Mutating a nanobody against phosphoglucosamine mutase

The target was phosphoglucosamine mutase from Thermosulfurimonas dismutans, possibly a single domain of it.

Target sequence: MSVPQVLKNVKVKVKKPLDEIEGLSEKVRSIKEMLGDKGRILVRPSGTEPKYRVMVEGEDRGFIEELAEEVADFIKQRLC

Starting nanobody, numbered sequentially rather than by an antibody scheme: EVQLVESGGGLVQAGGSLRLSCVASGITESLRFYAWYRQPPGNERDWVATIFGGYIRHADSVKGRFTVSRDNAKNTLYLQMNSLEPEDTATYYCWDLRRIIWGQGTLVTVSS

Folding the sequences together gives this model.
């Protein structure tokens, strides 16, 4: 009884604290609101590597794939 | 430079309808990643509805009463609001999800 999940690894040039990536907090908040109680999103920097992990869970596989890709692209545009 | 301008707000009696517009200037692509939010007086901004790619989502509080739509030829998003209630009173904002840009808002007041 598992909820569909999408995981993206995003390679970047320069790694920043999440709260220093302009606009990311607002984008993540908006996605949390769209998912409501039926899903979740988590964005984390990788340990020492210059990359981020984006995880989205939700009932609709197509929707969560698009959400994860949008966040991944957003991070690339800011940090590559 | 993308700018969002909302319009269509006003005073309406409970049970009535309004259609809000959001004109997105400076874009060259289809309107695919946009949302409506509202801020009731003295409260935080609440999510209302979103167009995200091929998906449309509405908050539970407005589902069945509000419909979001778009006219790409006019670079305009619409929020059709039916069966309005006093608790729908708020400033309504358009939000570009990809560029993280807000409009200035349009006030909707629903009287009982």
């Amino acid at each position: 009884m598992s909820v569909p999940q999408v995981l993206k690894n995003v390679k970047v040039k320069v790694k920043k604290p999440l709260d220093e990536i302009e606009g990311l907090s607002e984008k993540v908040r908006s996605i949390k609101e769209m998912l409501g109680d039926k899903g979740r999103i988590l964005v984390r920097p990788s340990g020492t590597e210059p990359k981020y992990r984006v995880m989205v869970e939700g009932e609709d596989r197509g929707f969560i794939e698009e959400l994860a890709e949008e966040v991944a692209d957003f991070i690339k545009q800011r940090l590559c | 430079e993308v700018q969002l301008v909302e319009s269509g707000g006003g005073l309406v009696q409970a049970g009535g309808s309004l259609r809000l517009s959001c004109v997105a200037s400076g874009i060259t692509e289809s309107l695919r990643f946009y949302a409506w939010y509202r801020q009731p007086p003295g409260n935080e901004r609440d999510w209302v509805a979103t167009i995200f790619g091929g998906y449309i989502r509405h908050a539970d509080s407005v589902k069945g009463r509000f419909t979001v739509s778009r006219d790409n030829a006019k670079n305009t998003l619409y929020l059709q609001m039916n069966s309005l209630e006093p608790e729908d009173t708020a400033t309504y904002y358009c939000w570009d999800l990809r560029r993280i840009i807000w409009g200035q808002g349009t006030l909707v007041t629903v009287s009982s």

All structures and binding effects described here were computed, and none was measured.

Trial 1. The binder received Thr50Phe + Tyr55Ile + Arg57Tyr, all in CDR2. Thr50 had rested on the target's Met34 and Arg57 on its Phe63, while Tyr55 had touched Gly62 and Phe63 and hydrogen-bonded to the Phe63 backbone. Following these mutations, predicted binding was greatly reduced. The variant could not be placed reliably on the target, and the loss could not be assigned to any one change. The starting design remained the baseline, the best design so far.

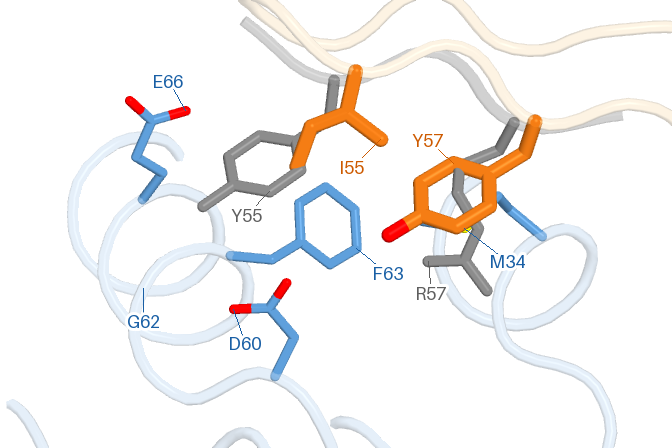
Tyr55Ile and Arg57Tyr near the target's Met34, Gly62 and Phe63, with old side chains in gray, new ones in orange and target residues in blue. Only one of the repeated predictions is pictured each time, with dashes for its possible hydrogen bonds; the text goes by what most predictions agree on, which may be fewer bonds.

Trial 2. Arg57Glu reversed the charge of the binder residue lying against the target's Phe63. By the model's reckoning, the variant was about as good a binder as the baseline, which stayed in place. Glu57 still leaned on Phe63, though close to the like charge of the target's Asp60. Elsewhere, the binder's Arg45 gained a salt bridge to Glu26, its Tyr37 switched hydrogen-bond partners from Glu33 to the Ser30 backbone, and Tyr55 lost its hydrogen bond. Gains may have offset losses, and a positive charge at position 57 seemed dispensable.

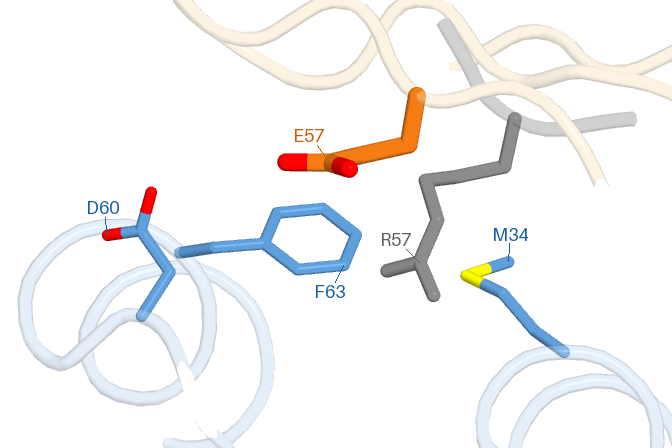
Arg57Glu beside the target's Met34, Asp60 and Phe63.

Trial 3. His58Tyr changed a CDR2 residue that had no lasting contact with the target. According to the prediction, it made the binder better at holding the target, and the variant became the baseline. Tyr58 made no lasting contact either, but the binder's Leu97, in CDR3, now lay against the target's Glu70. The effect was presumably indirect, and the contacts did not reveal how it arose.

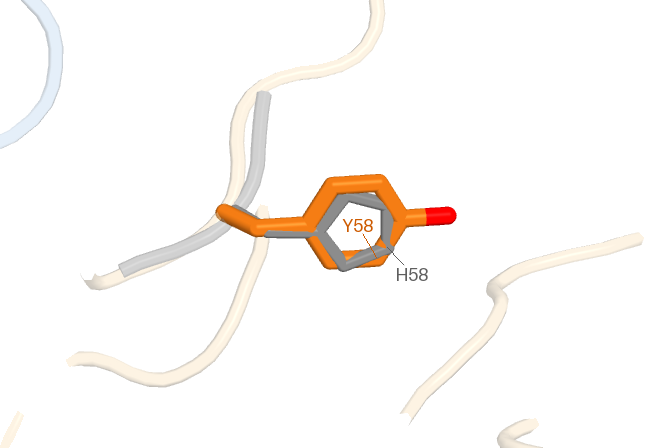
His58Tyr, with no target residue near enough to be drawn.

Trial 4. Tyr55Glu replaced the CDR2 ring that lay on the target's Phe63 and hydrogen-bonded to its backbone. In the computation, the mutation appeared to compromise binding, and it was dropped. Glu55 still touched Phe63, but it lacked the hydrogen bond and sat near the negative charge of the target's Asp60. The binder's Leu97 also left Glu70. Since similar repulsion had been tolerated at position 57, losing the tyrosine may have mattered more than adding the charge.

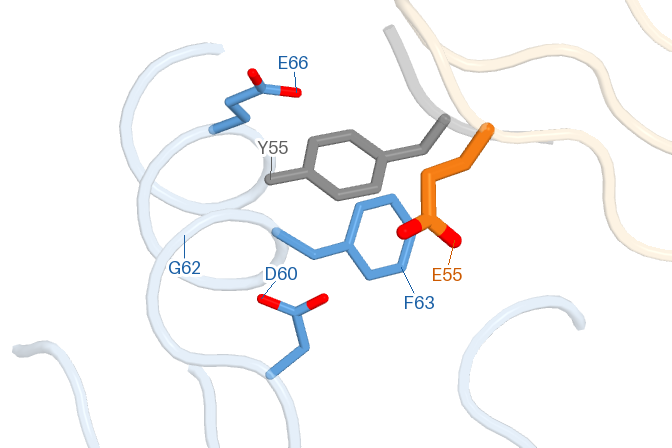
Tyr55Glu among the target's Asp60, Gly62, Phe63 and Glu66.

Trial 5. Thr50Tyr put a large ring in place of the small CDR2 side chain that touched the target's Met34. Carrying it, the binder was predicted to be far weaker than the baseline, so Thr50 stayed. Tyr50 kept the Met34 contact and added a hydrogen bond to the target's Glu33, but its neighbours were disturbed: the binder's Tyr37 stopped packing against Glu33, Trp47 left Met34, and Phe52 left Glu66. New contacts from CDR1 did not compensate. The ring was probably too bulky for this site, which would also fit the result with Phe50 in trial 1.

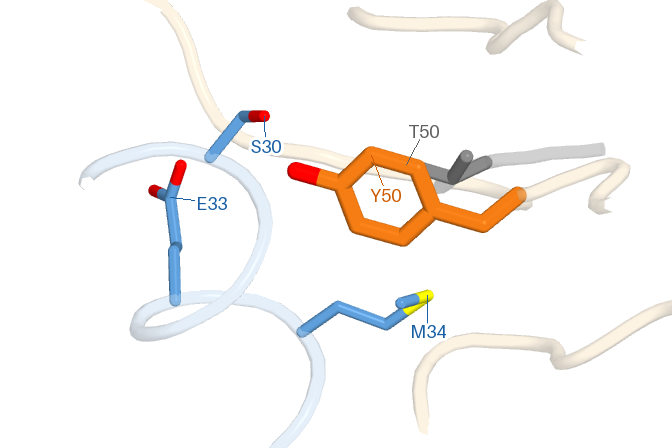
Tyr replacing Thr50 beside the target's Ser30, Glu33 and Met34.

Trial 6. Tyr55Phe removed only the hydroxyl from the binder's tyrosine, which had both touched the target's Phe63 and bonded to its backbone. Once it was made, the modelled interaction was undermined, and the baseline was kept. Phe55 lay against Gly62, Phe63 and Glu66 but could form no side-chain hydrogen bond. The comparison suggested that the hydroxyl contributed something that wider ring contact could not replace.

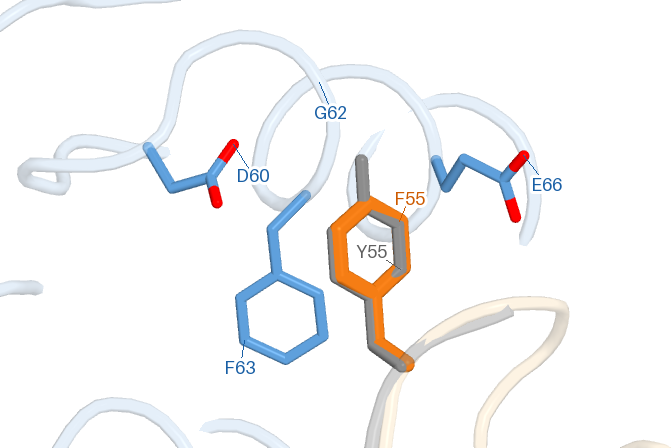
Tyr55Phe near the target's Gly62, Phe63 and Glu66.

Trial 7. Phe52Trp enlarged a CDR2 ring that spanned the target's helical residues Met34, Phe63, Glu66, Leu67 and Glu70. Following the mutation, predicted binding was reduced, and it was not carried forward. Trp52 gave up Phe63, reached the target's Lys27 and Ile31, and hydrogen-bonded to the Glu66 backbone. Meanwhile the binder's CDR3 lost contacts, with Trp95 leaving Ser30, Leu97 leaving Glu70 and Ile100 leaving Lys27. The larger ring probably won its new contacts at the expense of the surrounding fit.

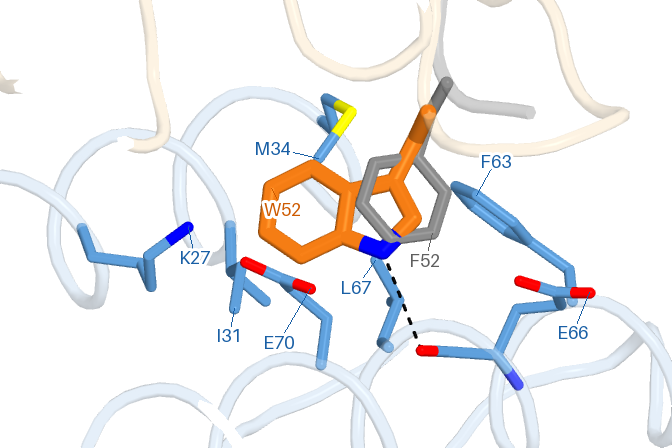
Phe52Trp among the target's Lys27, Ile31, Met34, Phe63, Glu66, Leu67 and Glu70.

Trial 8. Arg57Asn shortened the binder side chain that rested on the target's Phe63. By the model's reckoning, the variant was a much weaker binder than the baseline and was set aside. Asn57 only grazed Phe63, while the binder's Phe52 lost Met34 and its Leu97 lost Glu70. The binder's Lys63 also came near the like-charged Lys38 of the target. Arginine and glutamate both have a run of methylene groups to lay against a ring, so the short, polar asparagine probably offered too little nonpolar surface.

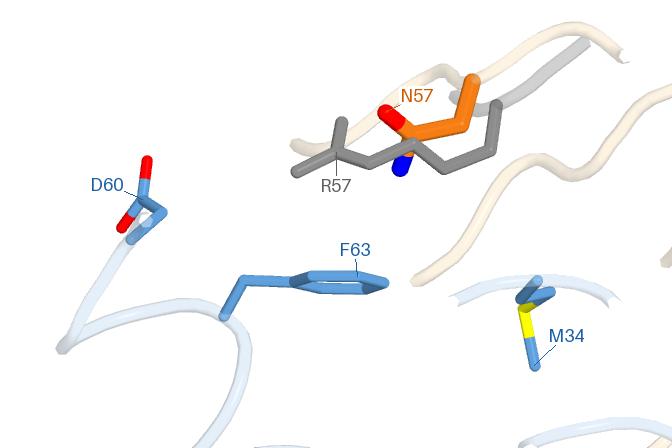
Arg57Asn near the target's Met34, Asp60 and Phe63.

Trial 9. Tyr55Asn substituted a small amide for the binder's ring and its hydrogen bond to the backbone of the target's Phe63. According to the prediction, it made the binder far worse at holding the target, and the baseline stood. Asn55 still touched Phe63 but bonded to Glu66 instead, and the binder's Tyr37 gained a hydrogen bond to Ser30. These bonds apparently could not stand in for a ring that carried its polar group to the Phe63 backbone.

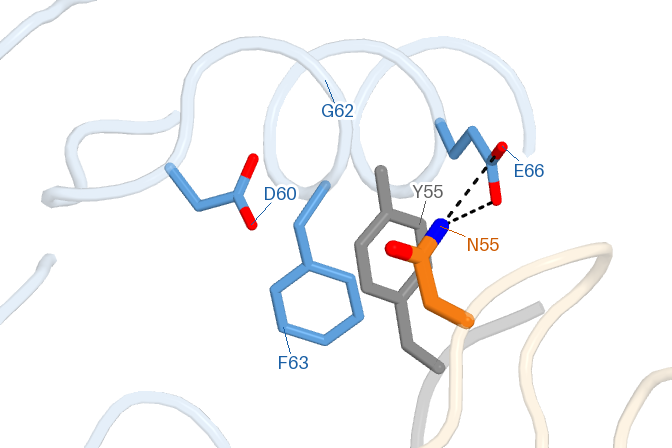
Tyr55Asn beside the target's Phe63 and Glu66.

Trial 10. Gly54Asp added an acidic side chain at a CDR2 position that had only brushed the target's Glu66. In the computation, the mutation appeared to be neutral, and the baseline kept Gly54. Asp54 made no persistent contact with the target, and the other contacts held. The side chain probably lay clear of the interface, where its charge mattered little.

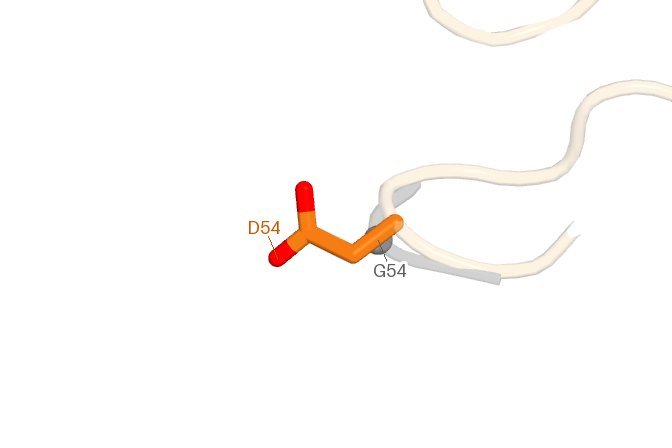
Gly54Asp, with no target residue within drawing range.

Trial 11. Arg98Trp replaced the CDR3 arginine that lay along the target's Glu70 and formed a salt bridge with it. Carrying this mutation, the binder was expected to be weaker than the baseline, so Arg98 stayed. Trp98 touched Glu70 and Asp73 but had no charge to pair with either. The binder's Phe33 gained contact with Glu70, while Leu97 lost it and Trp95 left Ser30. This acidic stretch of helix seemed better served by a cation than by a large neutral ring.

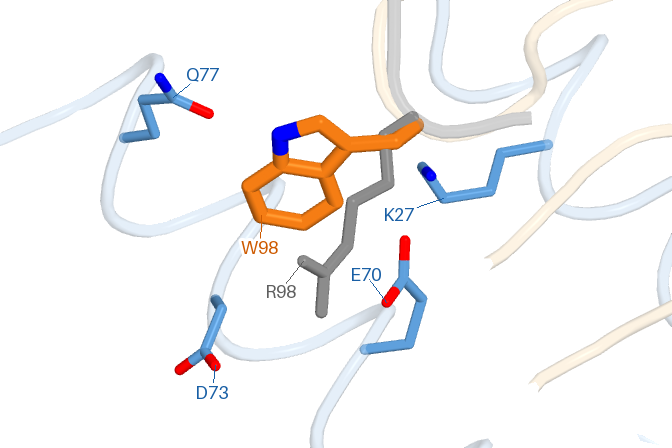
Arg98Trp near the target's Glu70, Asp73 and Gln77.

Trial 12. Phe52Arg put a charged, flexible side chain where the binder's ring had contacted the target's Met34, Phe63, Glu66, Leu67 and Glu70. Once it was made, the predicted interaction was severely undermined, and the variant was discarded. No dependable bound arrangement emerged, so new contacts could not be read. Although two glutamates bordered the site, its methionine, phenylalanine and leucine probably called for a nonpolar partner.

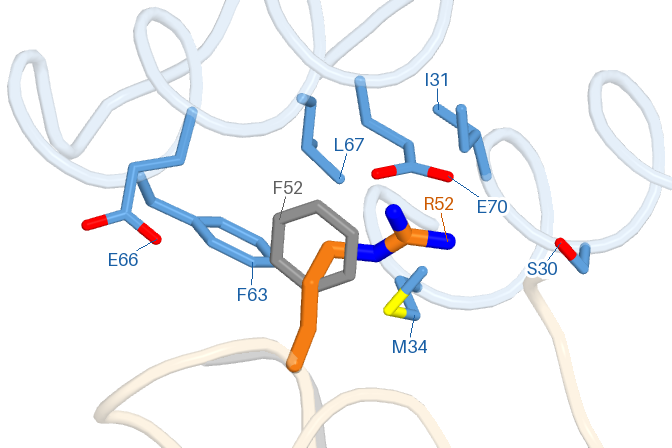
Phe52Arg, superimposed on the earlier design's pose, near the target's Met34, Phe63, Glu66, Leu67 and Glu70.

Trial 13. Thr50Ser + Trp95Tyr + Ile100Tyr changed one CDR2 and two CDR3 residues. On the target, Thr50 had touched Met34, Trp95 had covered Glu26 and Ser30, and Ile100 had met Gly23, Glu26, Lys27 and Phe74. Following these mutations, predicted binding was greatly reduced, and none was kept. Ser50 retained Met34, but Tyr95 had no stable contact and Tyr100 held only Lys27 and Phe74. Leu97 also left Glu70. A looser CDR3 was a plausible cause, although no mutation was tested alone.

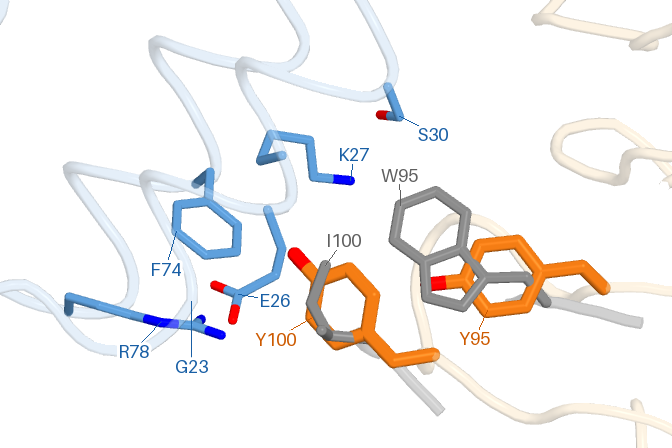
Ile100Tyr and Trp95Tyr near the target's Gly23, Glu26, Lys27, Ser30 and Phe74.

Trial 14. Tyr55Leu placed an aliphatic side chain where the binder's tyrosine had touched the target's Phe63 and bonded to its backbone. By the model's reckoning, the variant was a much weaker binder than the baseline and went no further. Leu55 touched Phe63 without the hydrogen bond. The binder's Tyr37 lost its bond to Glu33, Trp47 left Glu33 and Phe52 left Met34, while new contacts formed with the target's Glu26, Lys27 and Ser30. Hydrophobicity alone seemed insufficient to keep the binder seated as before.

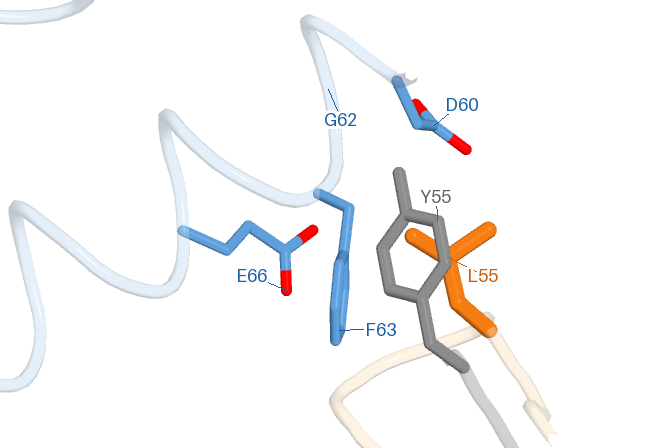
Tyr55Leu near the target's Gly62, Phe63 and Glu66.

Trial 15. Tyr55His exchanged the binder's tyrosine, with its contact and backbone bond to the target's Phe63, for a smaller polar ring. According to the prediction, it made the binder worse at holding the target, so Tyr55 stayed. His55 lay against Phe63 but made no hydrogen bond, perhaps for lack of reach. Both replacement rings, Phe and His, cost less than Leu or Asn, suggesting that a ring supplied part of what was needed. Glu also cost less than those two, however, so aromaticity was not the whole explanation.

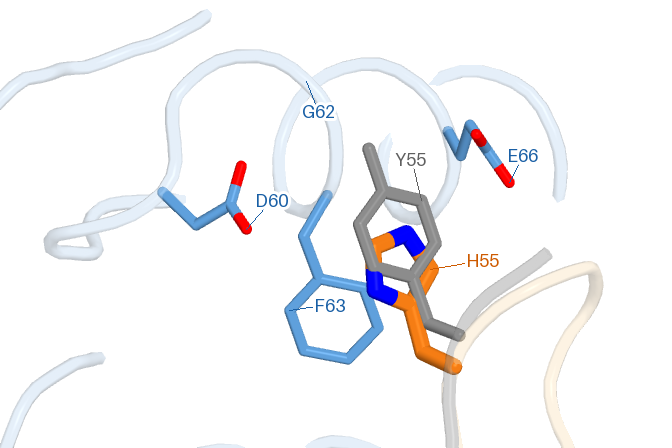
Tyr55His beside the target's Asp60, Gly62, Phe63 and Glu66.

Trial 16. Leu97Ile moved the branch point of a CDR3 residue whose side chain touched the target's Glu70 and whose backbone hydrogen-bonded to Lys27. In the computation, the mutation appeared to compromise binding, and the baseline was unchanged. Ile97 kept the backbone bond but lost Glu70. In CDR2, Phe52 left Met34 and Tyr55 lost its hydrogen bond. The two isomers are similarly hydrophobic, so side-chain shape was the likely difference.

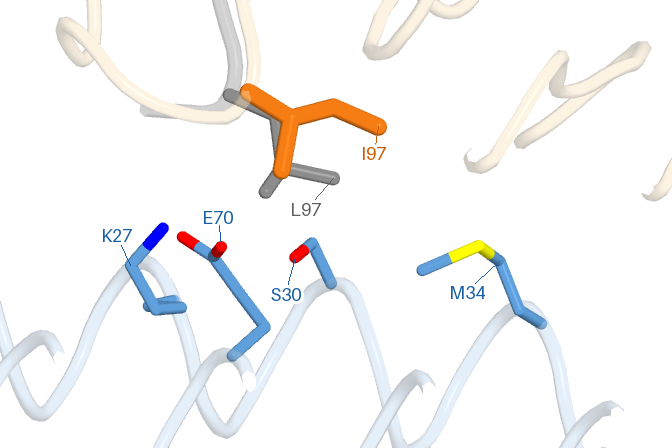
Leu97Ile near the target's Lys27, Ser30, Met34 and Glu70.

Trial 17. Leu31Ile made the same exchange in the binder's CDR1, at a residue with no sustained target contact. Carrying it, the binder was predicted to be stronger, and the variant became the new baseline. The binder's Ile31 also stayed off the target, and the only contact change was that Ile100 left the target's Lys27. The contacts did not explain the gain, though a beta-branched residue might have steadied the loop.

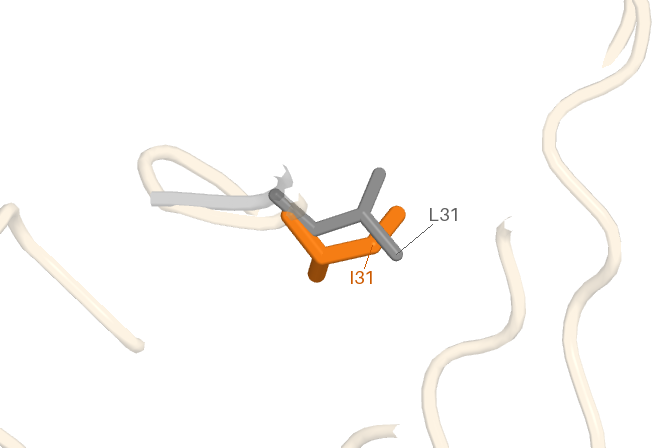
The binder's Leu31Ile, with no target residue close enough to show.

Trial 18. Arg32Lys + Arg57Ile + Ile100Leu changed one residue in each CDR. In the baseline, Arg32 had no regular target contact, Arg57 lay on the target's Met34 and Phe63, and Ile100 touched Glu26 and Phe74. Once the three mutations were made, the modelled interaction was strengthened, and all were kept. Lys32 stayed off the target, Ile57 retained Met34 and Phe63, and Leu100 held Phe74 while trading Glu26 for Gly23. A nonpolar residue at position 57 was consistent with the earlier hint that packing mattered there more than charge, but the gain belonged to the set as a whole.

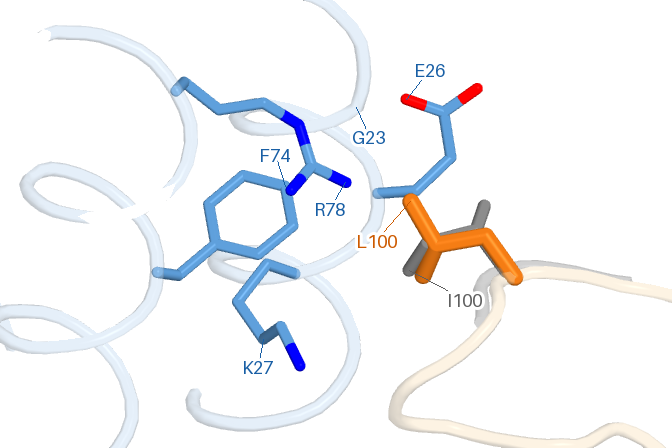
Ile100Leu near the target's Gly23, Glu26, Lys27 and Phe74.

The best design overall carried Leu31Ile + Arg32Lys + Arg57Ile + His58Tyr + Ile100Leu. It was predicted to bind far better than the starting nanobody, with a confidently modelled interface.

Final sequence: EVQLVESGGGLVQAGGSLRLSCVASGITESIKFYAWYRQPPGNERDWVATIFGGYIIYADSVKGRFTVSRDNAKNTLYLQMNSLEPEDTATYYCWDLRRLIWGQGTLVTVSS

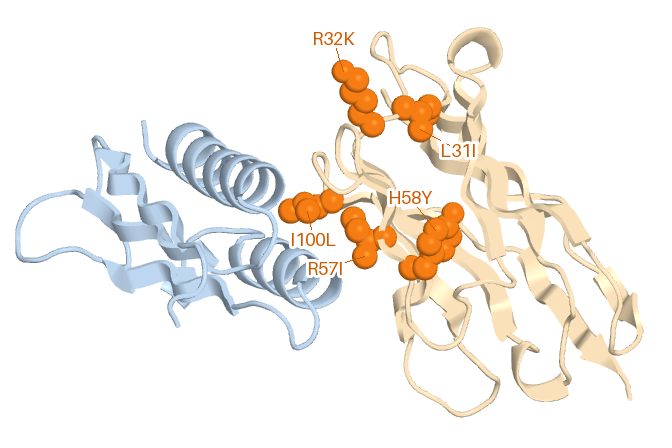
The final complex, with the target in pale blue, the binder in pale orange and side chains that differ from the start as orange spheres.

Against this target, the predictions favored close nonpolar packing on the helical patch of Met34, Phe63 and Leu67. The binder was best served there by Phe at position 52, a small residue such as Thr at 50, and a side chain at 57 able to lie on Phe63, such as Ile. Position 55 called for Tyr, whose ring and hydrogen bond to the Phe63 backbone no tested substitute matched. In CDR3, the predictions favored Leu97 against the target's Glu70 with a backbone bond to Lys27, and Arg98 for the salt bridge to Glu70. Trp95 on Glu26 and Ser30 and an aliphatic residue at 100 on Phe74 completed that side, though neither position was varied alone. The framework residues Tyr37 and Trp47 held the target's Glu33 and Met34 and were never mutated.

The predictions disfavored extra bulk at binder positions 50 and 52, arginine at 52, a short polar residue at 57, beta-branching at 97 and trading the charge at 98 for a ring. New hydrogen bonds did not pay when the surrounding packing suffered. Both single mutations that improved predicted binding, Leu31Ile and His58Tyr, lay off the contact surface, so the predictions also favored modest changes around an otherwise preserved interface.